# Side-chain changes in a minibinder against an LprI-like protein

The target, a lysozyme inhibitor LprI-like N-terminal domain-containing protein: MKTAILTAAMVLAMPAFAFSQDKCYDDAKDQAALNECADAAFKKSDMKLNELYKQIEARLNDDADAKKLLIQAQRDWVKFRDAECSFQTAEAAGGSMMPMLVAQCMDSLAQARVKDFEGYLNCEEGDMSCPVPAAN

The starting minibinder, 66 residues long: VPLTIKVKFDIARLVYEFNKDPDLAGELRSRFRSLSRPDQDILVEYLKDALGPDLFAAFLKAVRSD

Every structure and binding outcome here is a computed prediction, not a measurement.

The site includes the target's D26 to L34 stretch and its Q88 to Q104 stretch, where a glycine-rich loop joins two helices. Binder helix 1 spans both stretches, helix 3 meets target Q31, S96 and M97, and helix 4 rests on target E91 and A92. Each mutant is made from, and compared with, the best design so far, called the template.

## R13→N/K61→E

Binder R13, in helix 1, hydrogen-bonds to target Q104, while K61, in helix 4, has no lasting contact. The computed result is weaker binding. The mutant cannot be placed reliably on the target. Asparagine may be too short to reach Q104, though the charge reversal could also matter.

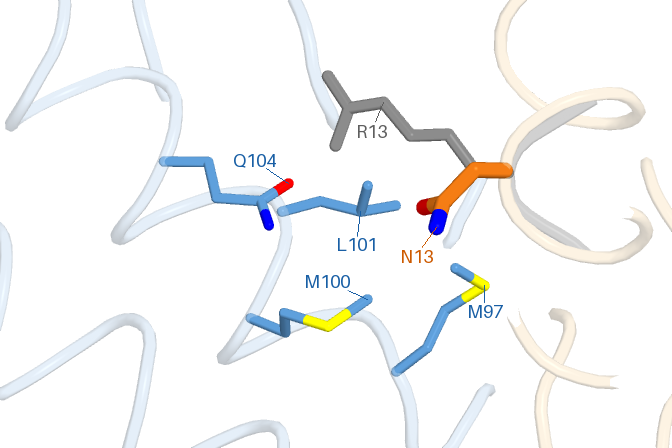
R13→N overlaid on the template's pose near target M97, M100, L101 and Q104, with the old side chain gray, the new one orange and target residues blue. These views use one predicted model apiece and draw its polar contacts as dashes; the text follows the consensus of the predictions, so the two can differ.

## A50→E/L55→Q

Binder A50, in helix 3, makes backbone hydrogen bonds with target S96 and M97 and lies against M97. L55, in helix 4, rests on target E91 and A92. Carrying both mutations, the binder is predicted to interact more weakly than the template. No dependable arrangement emerges. Either polar replacement might spoil nonpolar packing.

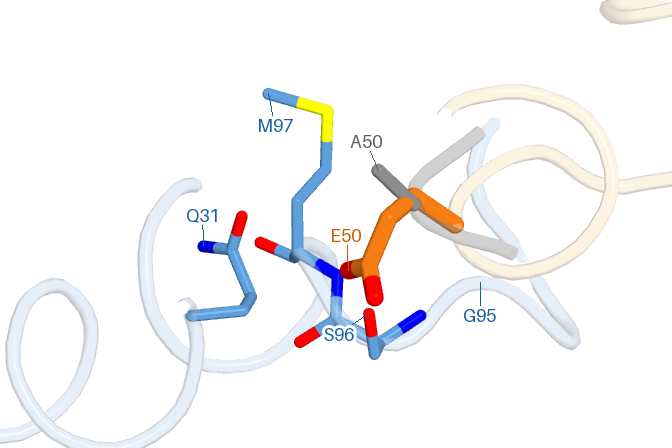
A50→E overlaid on the template's pose, with target Q31, G95, S96 and M97.

## R13→Q/L55→R

These mutations replace the arginine bonded to target Q104 and the leucine against target E91 and A92. The predicted verdict is an impaired binder. Its placement is uncertain. Glutamine's shorter reach or the loss of leucine's nonpolar surface could be responsible.

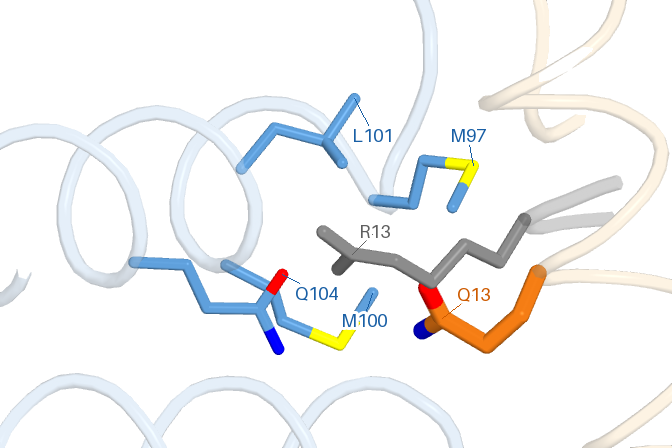
R13→Q overlaid on the template's pose, with target M97, M100, L101 and Q104.

## F9→R/N19→A

In binder helix 1, F9 sits against target L34 and M100, and N19 hydrogen-bonds to target E91. Once both are replaced, the binder is expected to grip more loosely. The new contacts are unresolved. Arginine would bring charge to a hydrophobic patch, and alanine cannot make a side-chain hydrogen bond, so either may contribute.

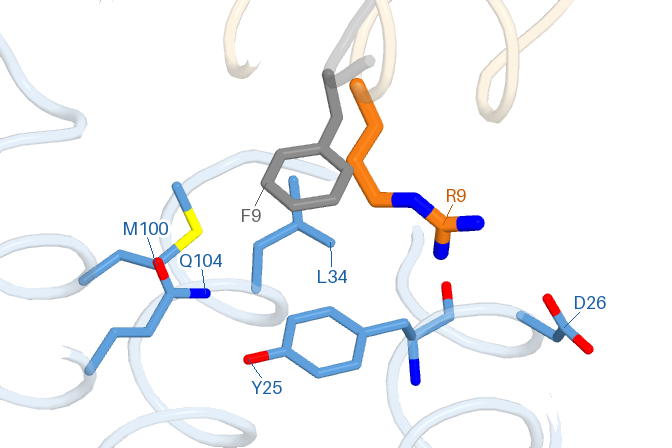
F9→R overlaid on the template's pose, with target Y25, D26, L34, M100 and Q104.

## E45→A

Binder E45, in helix 3, has no persistent partner on the target. Against the template, E45→A is predicted to leave binding about the same. Alanine finds no partner either, which probably explains the indifference. The starting design remains the template.

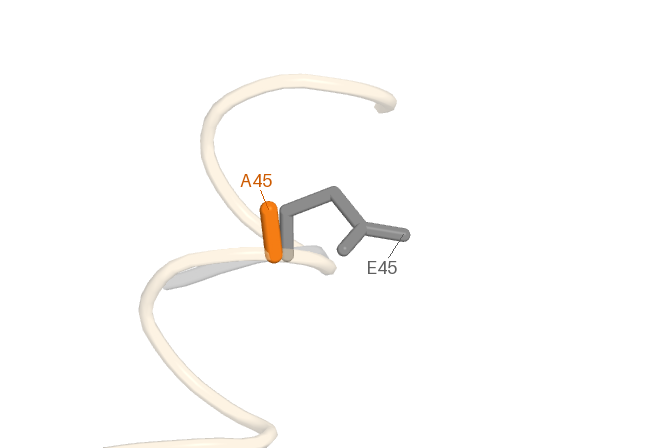
E45→A, with no target residue near enough to draw.

## D54→K

Binder D54, in helix 4, only grazes target E91. The calculation for D54→K gives tighter binding. Lysine now lies against E91, and replacing a negative charge with a positive one beside that carboxylate plausibly turns repulsion into attraction. This mutant becomes the template.

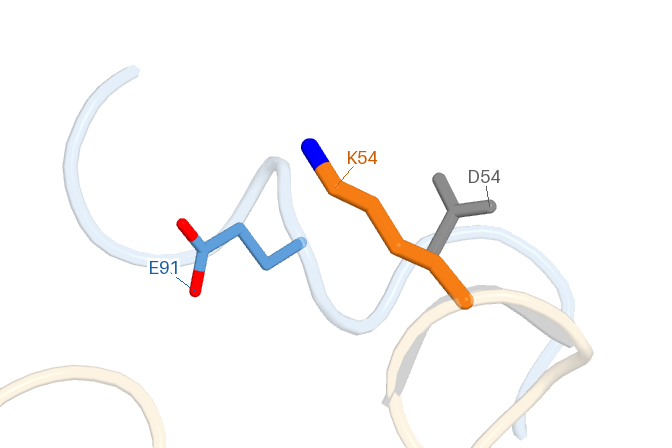
D54→K beside target E91.

## L51→F

Binder L51, in the loop between helices 3 and 4, lightly touches target E91, A92, G95 and M97. With phenylalanine there, the modelled interaction is weaker than the template's. The binding geometry is uncertain, but a rigid ring may fit this turn poorly.

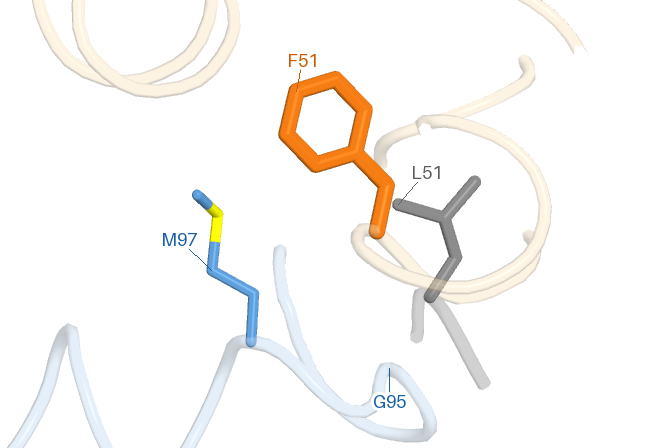
L51→F near target G95 and M97.

## N19→M/L51→E

Binder N19 hydrogen-bonds to target E91, and L51 brushes that same glutamate along with A92, G95 and M97. The computed verdict is a severely impaired binder, with no trustworthy placement. Methionine gives up the hydrogen-bonding amide, while glutamate might repel E91 or disturb the binder's loop. Their effects cannot be separated.

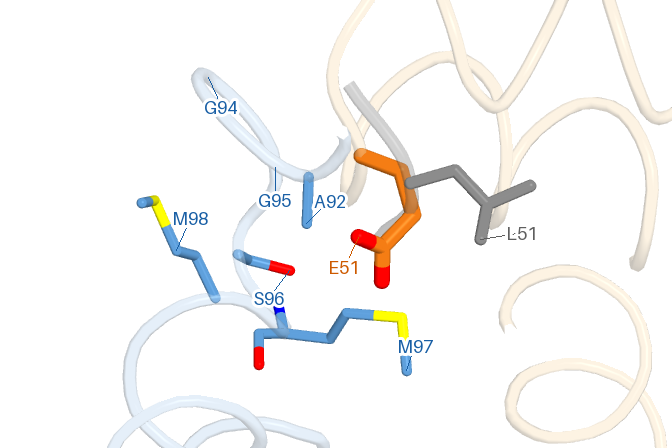
L51→E overlaid on the template's pose, with target A92 and G94 through M98.

## A50→L

Binder A50 pairs its backbone with those of target S96 and M97. Once it becomes leucine, the binder is expected to hold far more loosely than the template. No clear complex emerges. Backbone pairing demands a close approach, which leucine's length may obstruct.

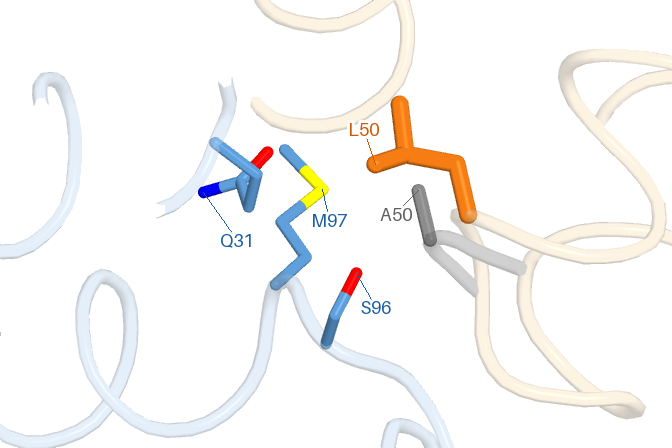
A50→L near target Q31, S96 and M97.

## F9→L

The ring of binder F9 lies on target L34 and M100. F9→L is predicted to leave binding essentially unchanged. Leucine keeps both contacts, suggesting that a hydrophobic side chain suffices here. Elsewhere, binder A50 gains packing against target M97 and K54 a salt bridge to target E91, while binder I5 loses target K29. The template keeps F9.

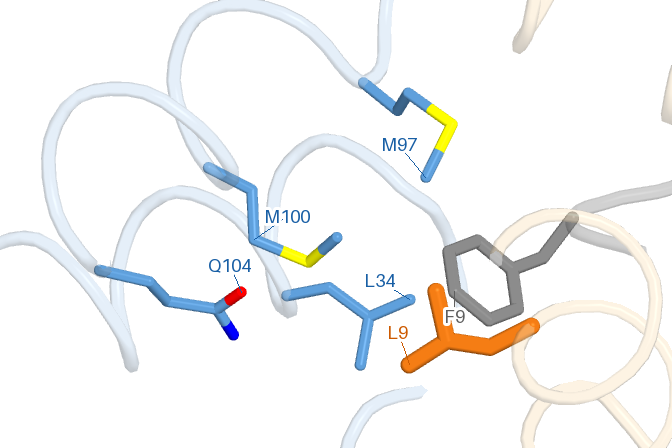
F9→L among target L34, M97, M100 and Q104.

## L55→H

Binder L55 rests on target E91 and A92. Computed binding for L55→H is weaker, and the mutant has no well-defined position. Histidine, like the glutamine and arginine tried in pairs, is more polar than leucine, so this patch appears to prefer a nonpolar partner.

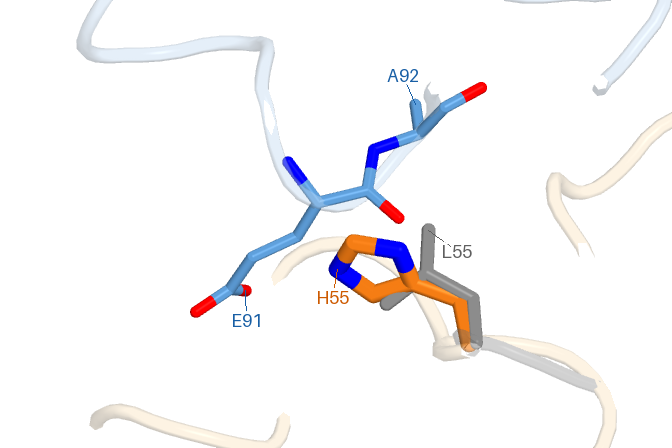
L55→H overlaid on the template's pose, with target E91 and A92.

## L51→Q

Binder L51 makes only glancing contact with target E91, A92, G95 and M97. Carrying glutamine instead, the binder forms a weaker predicted interaction. Its new contacts are uncertain, and the faint old ones explain little. Since aromatic and polar replacements both fare worse, leucine may help shape the binder's own loop.

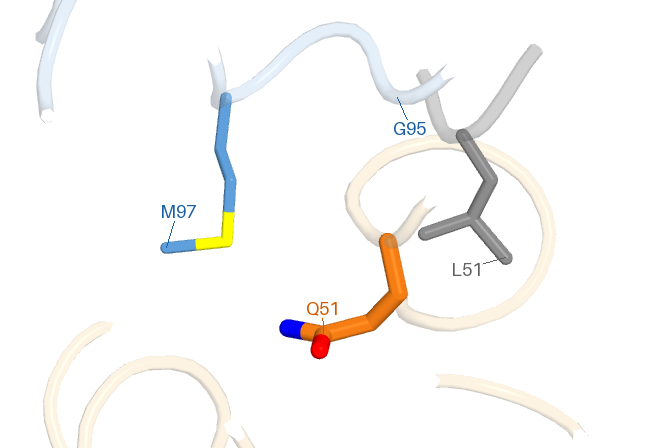
L51→Q near target G95 and M97.

## Y16→P

Binder Y16, in helix 1, hydrogen-bonds to the backbone of target Q88 and leans on L101. The prediction is an impaired binder. Proline merely skims target E91, and the binder shifts. F9 gains target M97, but N19 and K20 lose their hydrogen bonds to target E91 and Q88, respectively. Losing the ring probably hurts, and proline may also distort the helix.

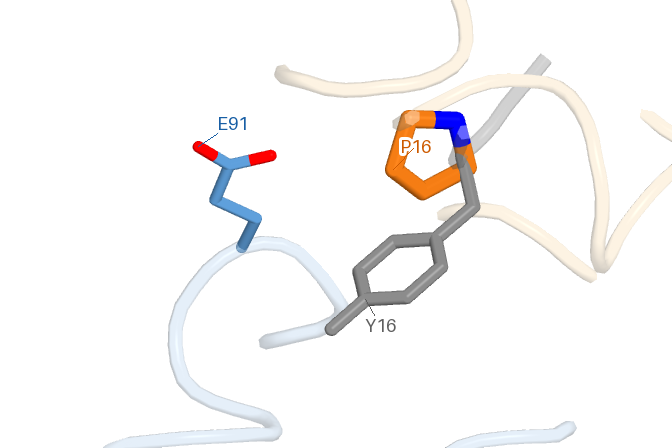
Y16→P near target E91, with the old binder overlaid on the new pose.

## G52→L

Binder G52, in the loop after helix 3, sits lightly against target A93, G94 and G95. With G52→L, the expected grip is far looser than the template's. The complex cannot be modelled with confidence. Glycine may permit a backbone turn that leucine resists, or leave room for the two loops to meet.

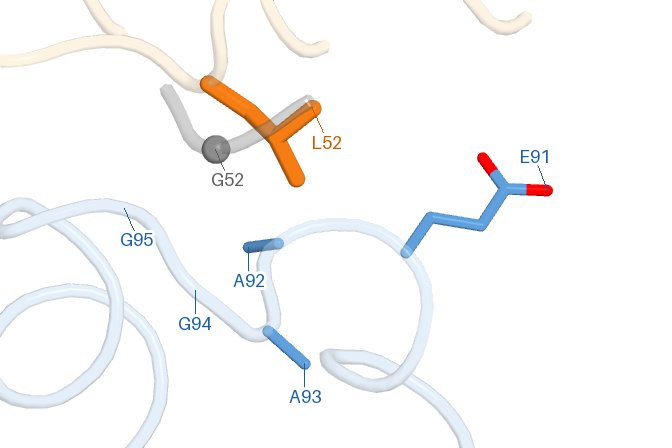
G52→L beside target E91 through G95.

## R13→Y/A50→V

Binder R13 hydrogen-bonds to target Q104, and A50 to the backbone of target S96 and M97. Against the template, this pair is predicted to make a better binder. Tyrosine keeps the Q104 bond and adds packing against target M100, L101 and Q104. Valine keeps the backbone bonds and nestles against M97.

The binder shifts, so that F9 gains target A28, K29 and D30 but leaves M100, while binder I5 and A12 lose target D30 and M97, respectively. Better coverage of the hydrophobic face around M100 is a plausible explanation, though neither mutation can be credited alone. Both join K54 in the template.

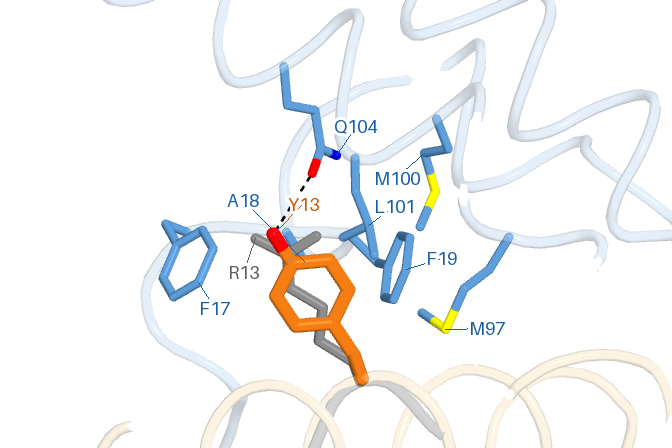
R13→Y near target F17, M97, M100, L101 and Q104, with the old binder overlaid on the new pose.

## E27→V

Binder E27, in helix 2, makes no sustained contact with the target. The computed effect of E27→V is weaker binding. Valine meets target A8 and binder A12 regains target M97, but F9 and Y13 lose their packing against target K29 and Q104, respectively. This exchange does not clearly explain the result.

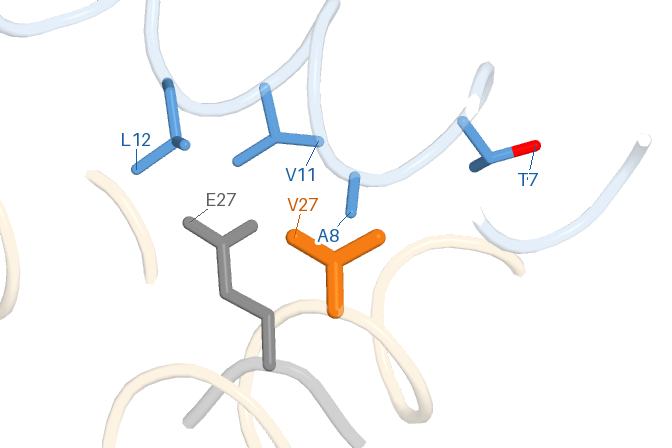
E27→V near target T7, A8, V11 and L12.

## Y16→L

Binder Y16 combines a hydrogen bond to the target's Q88 backbone with packing against L101. With leucine there, the modelled interaction is weaker than the template's. Leucine contacts target M97 and L101 but makes no bond to Q88.

As the binder shifts, V50 and P53 gain target Q31 and G94, respectively. Binder K20 loses its own Q88 bond, and F9 and Y13 lose packing against target K29 and Q104. Together with the proline mutant, this suggests that tyrosine anchors helix 1 at Q88.

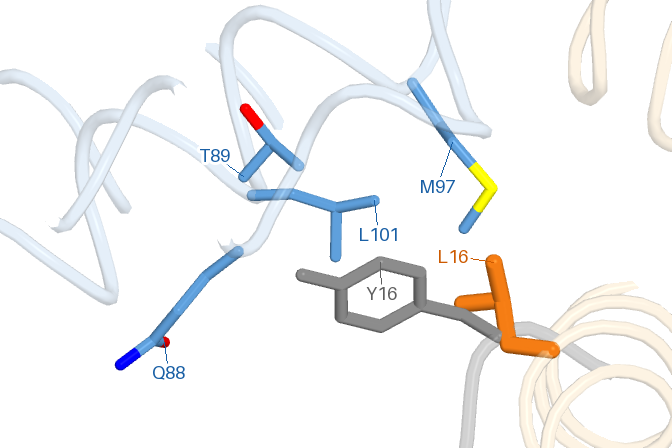
Y16→L among target Q88, T89, M97 and L101.

## D49→P/V50→L

In binder helix 3, D49 hydrogen-bonds to target S96 through both backbone and side chain. V50 pairs with the backbone of target S96 and M97 and presses against M97. Once both are changed, the binder is expected to grip far more loosely. No reliable pose remains. Proline removes the carboxylate and constrains the backbone, and leucine at position 50 is already costly alone, so the proline's share is unknown.

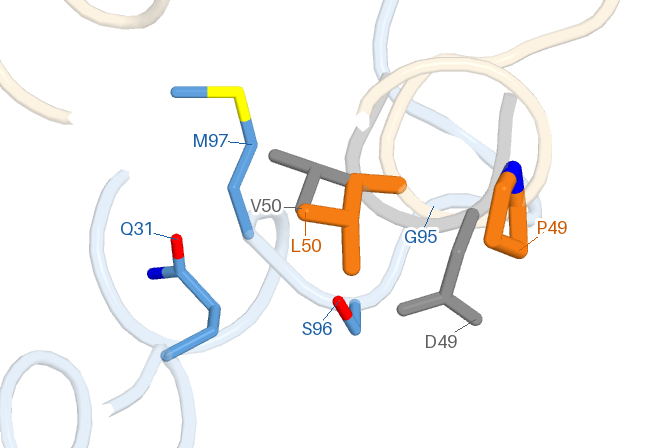
D49→P/V50→L overlaid on the template's pose, with target Q31, G95, S96 and M97.

## N19→S

In the current template, binder N19 only brushes target E91. The predicted verdict for N19→S is an improved binder. Serine hydrogen-bonds to E91, although binder Y13 loses its packing against target Q104. The short hydroxyl side chain may suit the shifted helix better than the amide does. This mutation is kept.

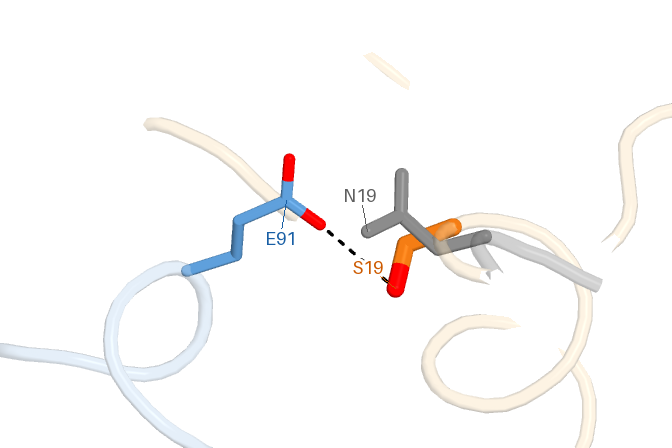
N19→S beside target E91.

## What this target wants from a binder

The best design carries R13→Y/N19→S/A50→V/D54→K and is predicted to bind far better than the start, with a confidently modelled interface.

Its sequence: VPLTIKVKFDIAYLVYEFSKDPDLAGELRSRFRSLSRPDQDILVEYLKDVLGPKLFAAFLKAVRSD

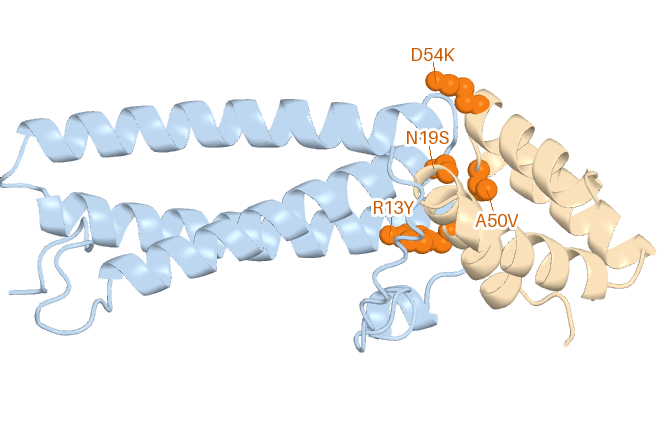
The final complex, with the target pale blue, the binder pale orange and the side chains that differ from the start as orange spheres.

Along binder helix 1, the predictions favor hydrophobic packing combined with well-placed hydrogen bonds. Position 9 suits a nonpolar side chain against target L34, with leucine matching phenylalanine in the template where it is tried. Y13, favored jointly with V50, covers target F17, M100 and L101 and bonds to Q104. Position 16 prefers tyrosine, which reaches the target's Q88 backbone, and position 19 a small hydrogen-bond donor for target E91. Binder K6 and K20 also bond to the target's backbone, though neither is varied.

Around the target's glycine-rich loop, the predictions favor a close fit. Binder positions 49 and 50 pair backbone to backbone with the target, with a compact alanine or valine at 50. Leucine is preferred at 51 and 55, glycine at 52, and lysine over aspartate at 54, beside target E91.

The same predictions argue against leucine at binder positions 50 or 52, leucine or proline at 16, valine at 27, phenylalanine at 51, and polar replacements for the leucines at 51 and 55.